Biochemist: The target is a peptidyl-prolyl cis-trans isomerase from Lutibacter sp. HS1-25, possibly just one domain of it, and the binder is a nanobody, numbered sequentially along its chain.

The target sequence is: MPPSLGFGFYDRNNVPAGSVLIFDIKILKISTPEDEILAYLAENELEAQKSETGLYYIINKQGEGAVPTANSNVTVAYKGYFTNGTVFDQSDNGISFNLSQVIKGWQEGITYFNEGGEGILLIPPYLGYGYTDRLGIPAGSVLIFEIKLVKINN

The starting nanobody is: QVQLVESGGGSVQAGGSLRLSCAASGVTLSDYANGWFRQAPGKQREFVAAIMPSPSIIYYADSVKGRFTITRDNAKNTMYLQMDSLKPEDTAVYYCNARLPFRVTEEGNYWGQGTQVTVSS

The predicted pose of the binder on its target:
């Protein structure tokens, strides 16, 4: 930052008028959720597809058979964590639910897999829990899920 | 029908202990995020503790860390809250909760009726 943004041209304690001031100013980068996702992908040497909603996803195993719709009842095994690696939720054997009842990133992202498919969803906050603190999930969190679509129940 | 039934509330002196239980029927607790919440008169309901479907993932409110311990017994389909070193500020109705992870609707969000905890100075 130039000195004129700090003190202007007025005399303050121990600083004569007209002095050149050196500030150790660190400009905090304004990071978007997309920037955070892209940084995570780069750090882990991953390539993801991006949907029109802004969901990032990786298909490790497409699976076979049926594809769920946004209203399907499914069983999904998952591990949910933040970009720093902290796990906030996990179910190794899977939990059954209607896709209509869950965050938008899952409603969309699970539909990209056939039954038995596996991959990673990288979800910006507006497709996740949004910008309000939730139990164990800070406001504005990017969510990363390793998922397995174990079964389409209907 | 899904039912969550709290028990174990009561009156104790400050520094004492109580153990709350939440017995579930009509739902398997280990498929849900399970929580304890409390509400003092005239105040908003506040979070106390939670245990996720993976039992190694546990959260506590800062005000109860180190004093309260949440556990779940999957065989009994029952969740517990061990409350130690109780303070008058812990006086409230305590509610258990079972909630589907990642949900945005009220479906799959179940509450008990509550149990009173009173801590005297």
């Amino acid at each position: 930052m130039p000195p004129s943004l700090g003190f202007g041209f007025y005399d303050r304690n121990n600083v004569p008028a007209g002095s050149v001031l050196i500030f150790d100013i660190k400009i905090l980068k304004i990071s978007t959720p997309e920037d955070e996702i892209l940084a995570y992908l780069a750090e882990n040497e991953l390539e993801a597809q991006k949907s029109e909603t802004g969901l990032y996803y990786i298909i490790n195993k497409q699976g076979e058979g049926a594809v769920p719709t946004a209203n399907s009842n499914v069983t999904v095994a998952y591990k949910g964590y933040f970009t720093n690696g902290t796990v906030f939720d996990q179910s190794d054997n899977g939990i059954s639910f209607n896709l209509s009842q869950v965050i938008k990133g899952w409603q969309e992202g699970i539909t990209y897999f056939n039954e038995g498919g596996e991959g990673i969803l990288l979800i910006p906050p507006y497709l996740g829990y949004g910008y309000t603190d939730r139990l164990g999930i800070p406001a504005g969190s990017v969510l990363i899920f390793e998922i397995k679509l174990v079964k389409i129940n209907n | 029908q899904v039912q969550l039934v709290e028990s174990g509330g009561g009156s104790v002196q400050a520094g004492g202990s109580l153990r709350l239980s939440c017995a579930a029927s009509g739902v398997t607790l280990s498929d849900y995020a399970n929580g304890w919440f409390r509400q003092a008169p005239g105040k908003q309901r506040e979070f106390v503790a939670a245990i996720m479907p993976s039992p190694s993932i546990i959260y506590y409110a800062d005000s109860v860390k180190g004093r309260f311990t949440i556990t779940r017994d999957n065989a009994k389909n029952t969740m517990y809250l061990q409350m130690d070193s109780l303070k008058p500020e812990d006086t409230a109705v305590y509610y258990c909760n079972a909630r589907l992870p990642f949900r945005v609707t009220e479906e799959g969000n179940y509450w008990g009726q509550g149990t009173q905890v009173t801590v005297s100075s």

What is the site like?

Structural biologist: It includes the target's strand residues Y78, F88 to Q90, I95 to N98 and F145, the helix residue W106, and loops bearing Q101 to I103, Y129, L135 and G136. All structures and effects here come from computation, not experiment. The starting nanobody has no reliably modelled position on the target.

Biochemist: What does Y59E do in the binder's CDR2?

Structural biologist: It is predicted to weaken binding. An aromatic ring gives way to a charged side chain, but neither version can be placed with confidence, so contacts offer no explanation. The starting design remains the running best.

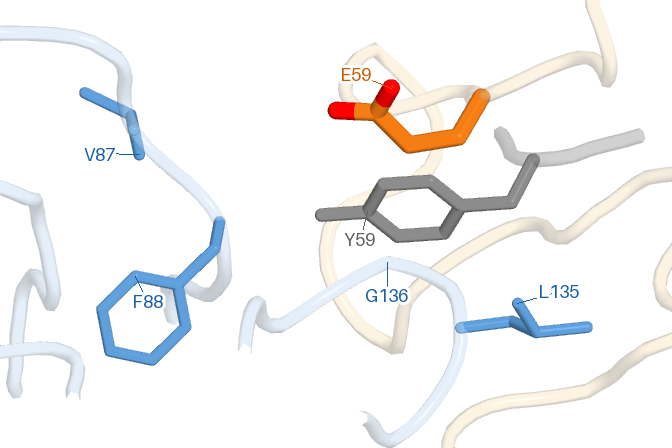
Binder change Y59E near target V87, F88, L135 and G136, with the old side chain gray, the new one orange and target residues blue. In every panel, a dashed line is a polar contact in that particular model; the discussion ignores those that don't recur across predictions.

Biochemist: And F102L, in CDR3?

Structural biologist: That is predicted to strengthen binding greatly, and it becomes the running best. The complex now has a credible pose, with L102 nestled among the target's Y78, F97, V102, I103, W106 and F145. Its backbone hydrogen-bonds to the target's I103 backbone and to Y129. A flexible, branched leucine probably fits this greasy pocket better than a larger, flat ring.

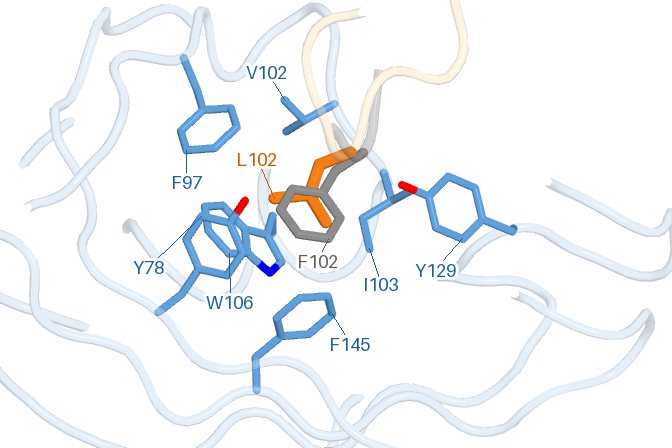
Binder change F102L with target Y78, F97, V102, I103, W106, Y129 and F145.

Biochemist: With L102 in place, what about P53Q in CDR2?

Structural biologist: Affinity is expected to be reduced. The proline rests against target I95. Glutamine keeps that contact and hydrogen-bonds to Y78 and D89, while binder P101 gains contact with F97. However, binder M52 loses target D89 and binder S54 loses Q90. The new bonds may not repay the disturbance to the loop.

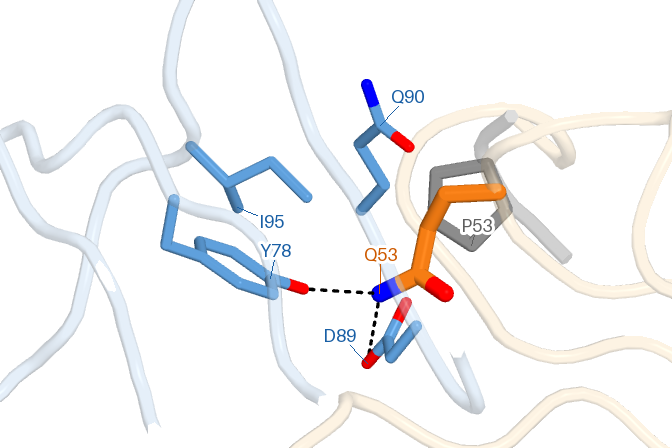
Binder change P53Q with target Y78, D89, Q90 and I95.

Biochemist: How does A50V, also in CDR2, fare?

Structural biologist: This mutant is predicted to weaken binding severely. The alanine lies against target L135, and with valine the nanobody has no dependable pose. I infer that there is little room for extra methyl groups.

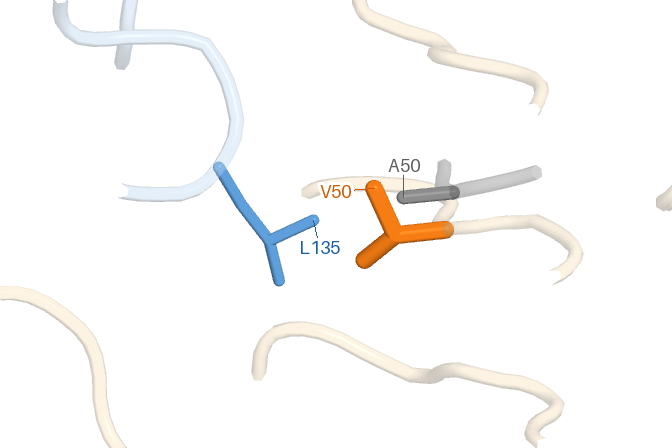
Binder change A50V with target L135.

Biochemist: What happens with E107H in CDR3?

Structural biologist: It is expected to reduce affinity. Glutamate leans on target Q101, whereas histidine only grazes it. Binder T105 also loses its hydrogen bond to Q101, though binder L100 gains contact with F97. A looser hold on this polar edge may be the cost.

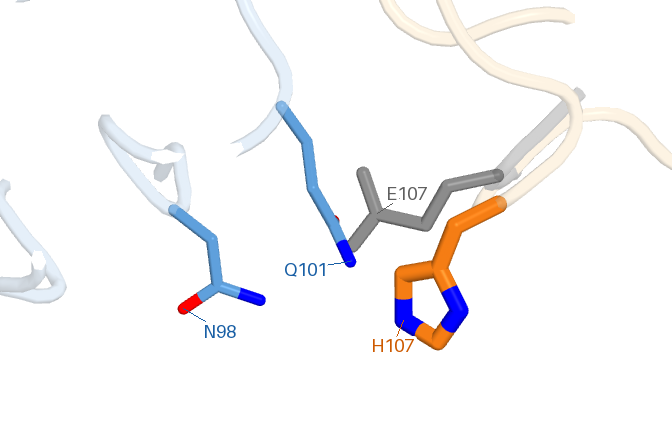
Binder change E107H with target N98 and Q101.

Biochemist: Over in CDR1, what does D31W do?

Structural biologist: The prediction is much weaker binding. Aspartate just brushes target I95, and with tryptophan the pose becomes uncertain. Although I95 is hydrophobic, so large a ring may not fit beside it.

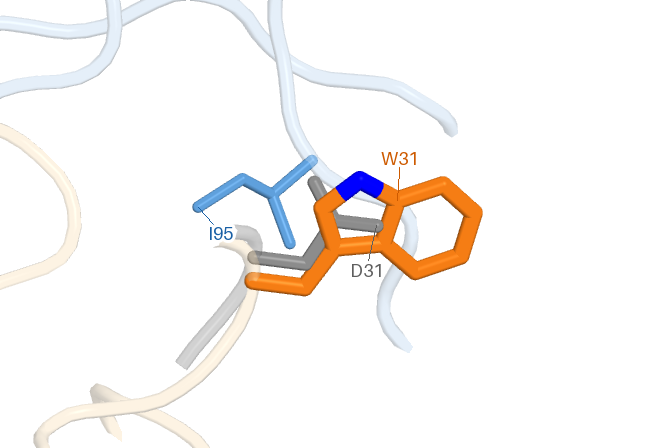
Binder change D31W with target I95.

Biochemist: And Y59F in CDR2?

Structural biologist: Predicted affinity is essentially unchanged, so the running best keeps tyrosine. Y59 hydrogen-bonds to the backbone of target F88 and lies against L135 and G136. Phenylalanine lacks the hydroxyl for that bond and sits against F88 and G136. Elsewhere, binder F37 and I57 pick up L135 and V87, while binder M52 loses D89 and binder V104 loses Q101 and V102. The hydroxyl seems dispensable, perhaps because these shifts balance out.

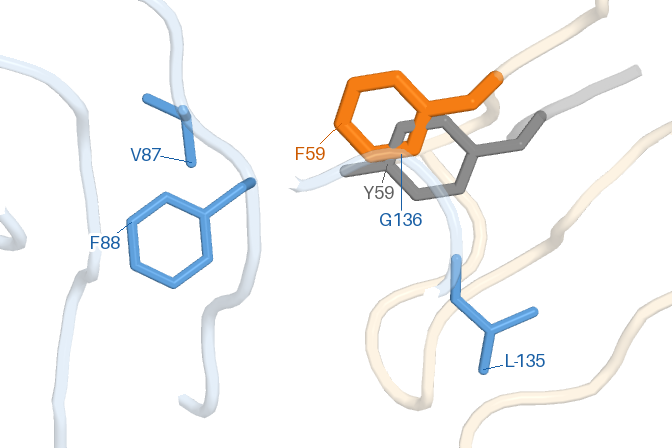
Binder change Y59F with target V87, F88, L135 and G136.

Biochemist: What about P101I in CDR3?

Structural biologist: It is expected to reduce affinity sharply. Proline lightly touches the target's Y78, D89, I95, F97 and Y129. Isoleucine instead presses against D89 and I137, with a backbone hydrogen bond to Y129. Binder M52 gains L135, but binder T105 loses its bond to Q101. Proline's value may lie in shaping the backbone next to L102.

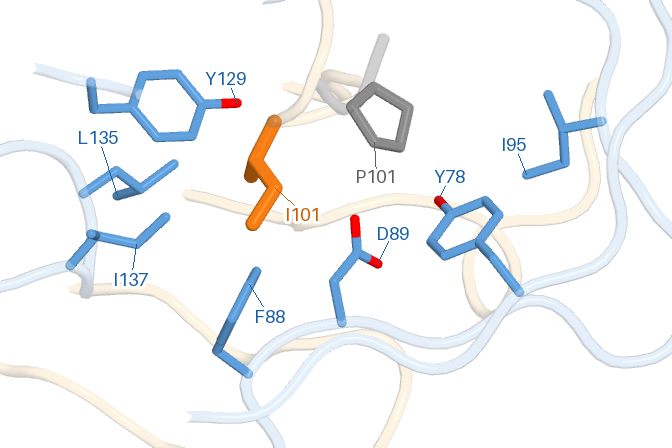
Binder change P101I with target Y78, F88, D89, I95, Y129, L135 and I137.

Biochemist: And P101V?

Structural biologist: Valine is also predicted to weaken binding greatly. Proline's light contacts give way to a complex that cannot be modelled with confidence. Since valine is close to proline in size, the ring's constraint probably matters more than bulk.

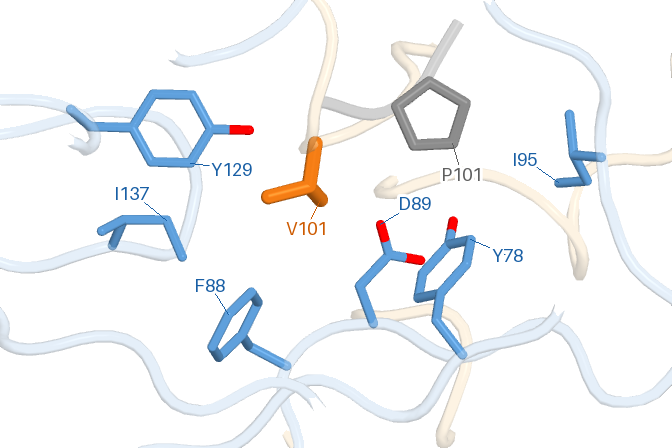
Binder change P101V with target Y78, F88, D89, I95, Y129 and I137.

Biochemist: Back in CDR1, how does D31Y do?

Structural biologist: A large reduction in affinity is expected. As with tryptophan, no trustworthy pose replaces the one in which aspartate skims target I95. Big aromatic side chains appear unsuited to this spot.

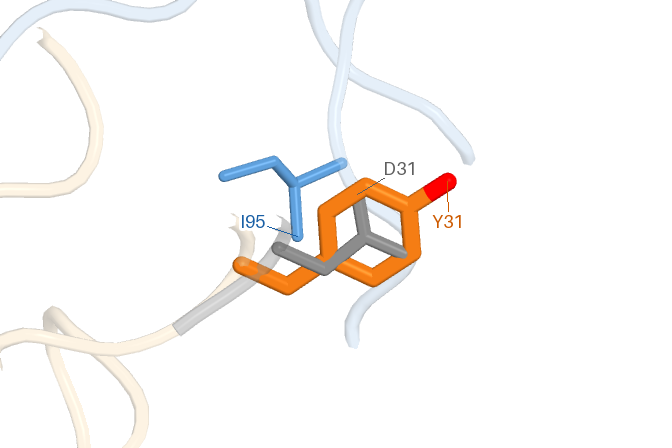
Binder change D31Y with target I95.

Biochemist: What about D31T?

Structural biologist: Threonine is predicted to weaken binding, though less than the aromatics. It touches target I95 as faintly as aspartate does, and binder I57 gains contact with V87. The contacts don't explain the drop, but removing the charge is apparently not enough.

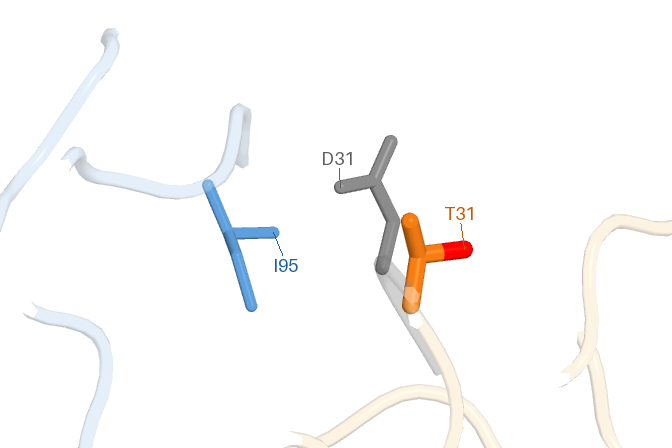
Binder change D31T with target I95.

Biochemist: And D31N?

Structural biologist: This one is expected to enhance affinity substantially, and it is the new running best. Asparagine settles against target I95, which aspartate hardly reached. CDR3 shifts too: binder V104 gains a backbone hydrogen bond to R134 but loses its backbone bond with Q101 and its contact with V102, and binder T105 loses its bond to Q101. My inference is that a neutral side chain of aspartate's shape suits the hydrophobic I95, a shape that threonine and the aromatics lack.

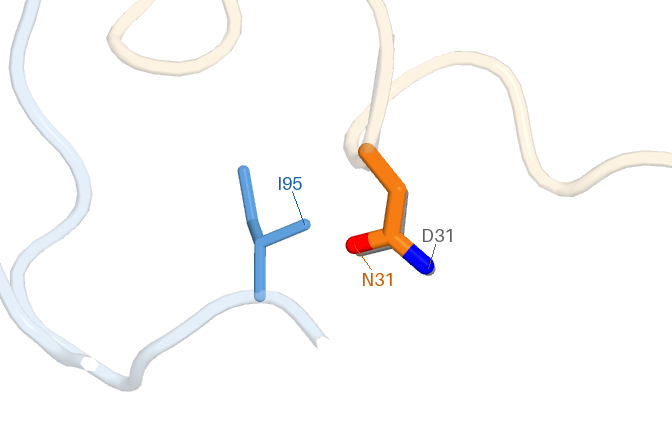
Binder change D31N with target I95.

Biochemist: Carrying N31 and L102, what does P53I do?

Structural biologist: It is predicted to weaken binding. Where proline meets only target I95, isoleucine also reaches D89, Q90 and S91. The backbones of binder residues 53 and 54 hydrogen-bond to D89, and binder I57 and P101 gain V87 and I95. Yet L102 loses Y78 in the pocket, and V104 loses its bond to R134. As with glutamine, replacing this proline seems to add local contacts while unsettling others.

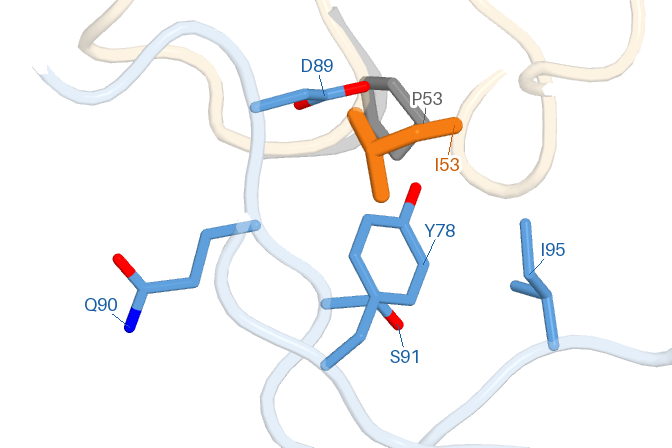
Binder change P53I with target Y78, D89, Q90, S91 and I95.

Biochemist: How about L102M in CDR3?

Structural biologist: Methionine is expected to reduce affinity. It keeps leucine's backbone bonds and most of the pocket contacts, but its packing trades the hydrophobic target I103 for the charged D89. Binder E107 gains Q101, while V104 loses its bond to R134. An unbranched chain probably fills the pocket less snugly.

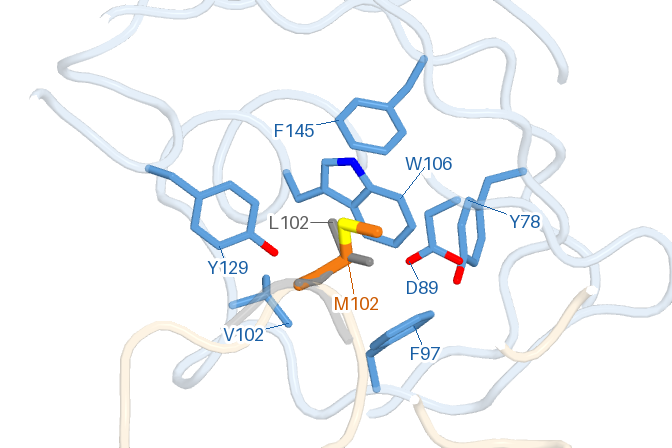
Binder change L102M with target Y78, D89, F97, V102, W106, Y129 and F145.

Biochemist: And R103S, next door?

Structural biologist: Binding is predicted to strengthen, making this mutant the running best. Arginine lies against target Q101, while serine only skims Q101 and V102. The gains are in its neighbours: binder V104 gives up R134 and recovers its backbone bond with Q101 and its contact with V102, and binder T105 rests against Q101. A small side chain may let the loop lie closer.

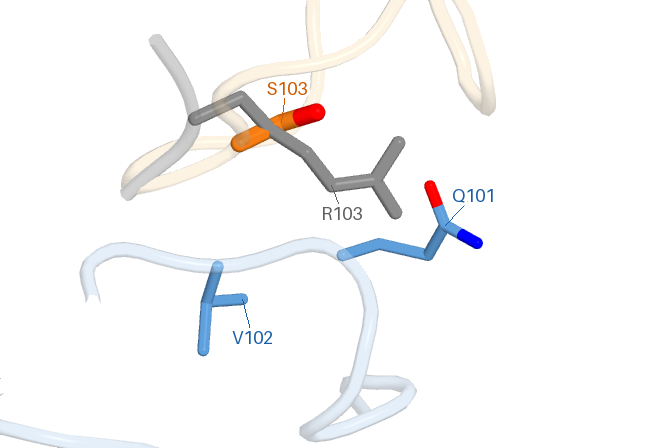
Binder change R103S with target Q101 and V102.

Biochemist: With S103 added, what does S103L do?

Structural biologist: It is expected to reduce affinity. Leucine replaces serine's light touches with firmer contact on target Q101, much like arginine. Since both larger residues fare worse than serine, bulk against this polar glutamine seems unhelpful, charged or not.

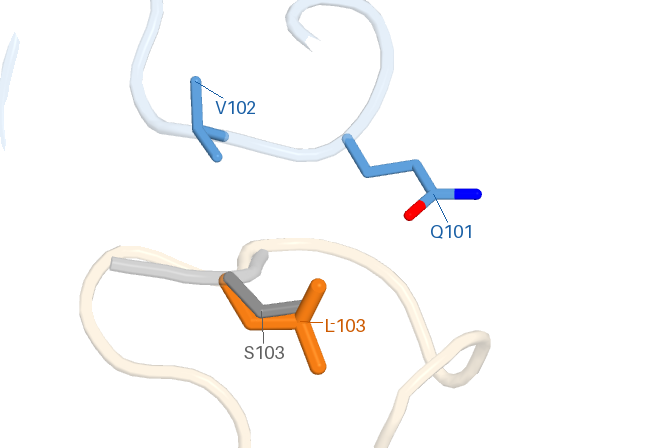
Binder change S103L with target Q101 and V102.

Biochemist: What about L102D?

Structural biologist: Aspartate is predicted to weaken binding drastically. Leucine fills the aromatic pocket, whereas this mutant has no convincing pose. Burying a carboxylate among hydrophobic side chains would strip it of water with little in return, which is the likely cause.

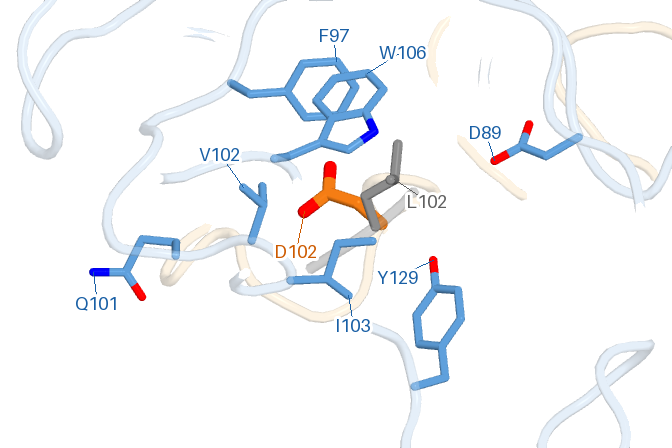
Binder change L102D, laid onto the earlier design's pose, with target D89, F97, Q101, V102, I103, W106 and Y129.

Biochemist: Which design comes out best overall?

Structural biologist: The one carrying F102L, D31N and R103S. It has a confidently modelled interface and is predicted to bind far more strongly than the start.

Its sequence is: QVQLVESGGGSVQAGGSLRLSCAASGVTLSNYANGWFRQAPGKQREFVAAIMPSPSIIYYADSVKGRFTITRDNAKNTMYLQMDSLKPEDTAVYYCNARLPLSVTEEGNYWGQGTQVTVSS

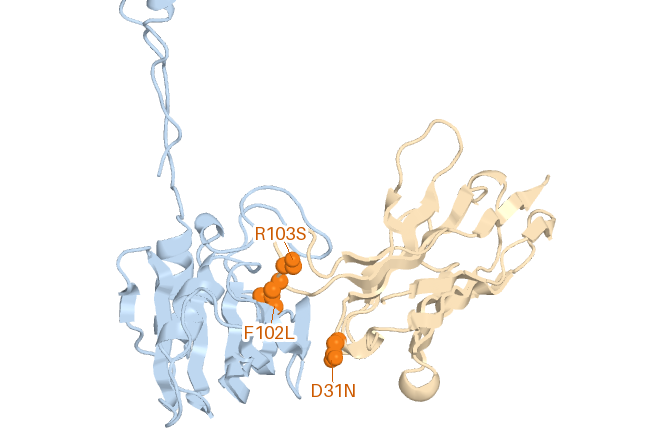
The whole final complex, with the target pale blue, the binder pale orange and the side chains that differ from the start as orange spheres.

Biochemist: So what does this target want from a binder?

Structural biologist: The predictions favor a leucine at binder position 102, filling the target's pocket of Y78, F97, V102, I103, W106 and F145, with backbone bonds to I103 and Y129. Around it they favor proline at 101 and a small serine at 103, with binder V104 and T105 hydrogen-bonding to target Q101. Against target I95, they favor asparagine at 31 and proline at 53. Near the target's L135 and G136, alanine suits position 50 and either tyrosine or phenylalanine suits 59.

They disfavor phenylalanine, methionine and aspartate at 102, aromatics or threonine at 31, extra bulk at 50 or 103, histidine at 107, and the replacements tried for either proline. Added contacts do not reliably help here, and the models appear to prefer side chains that fit closely while preserving the shape of the loops.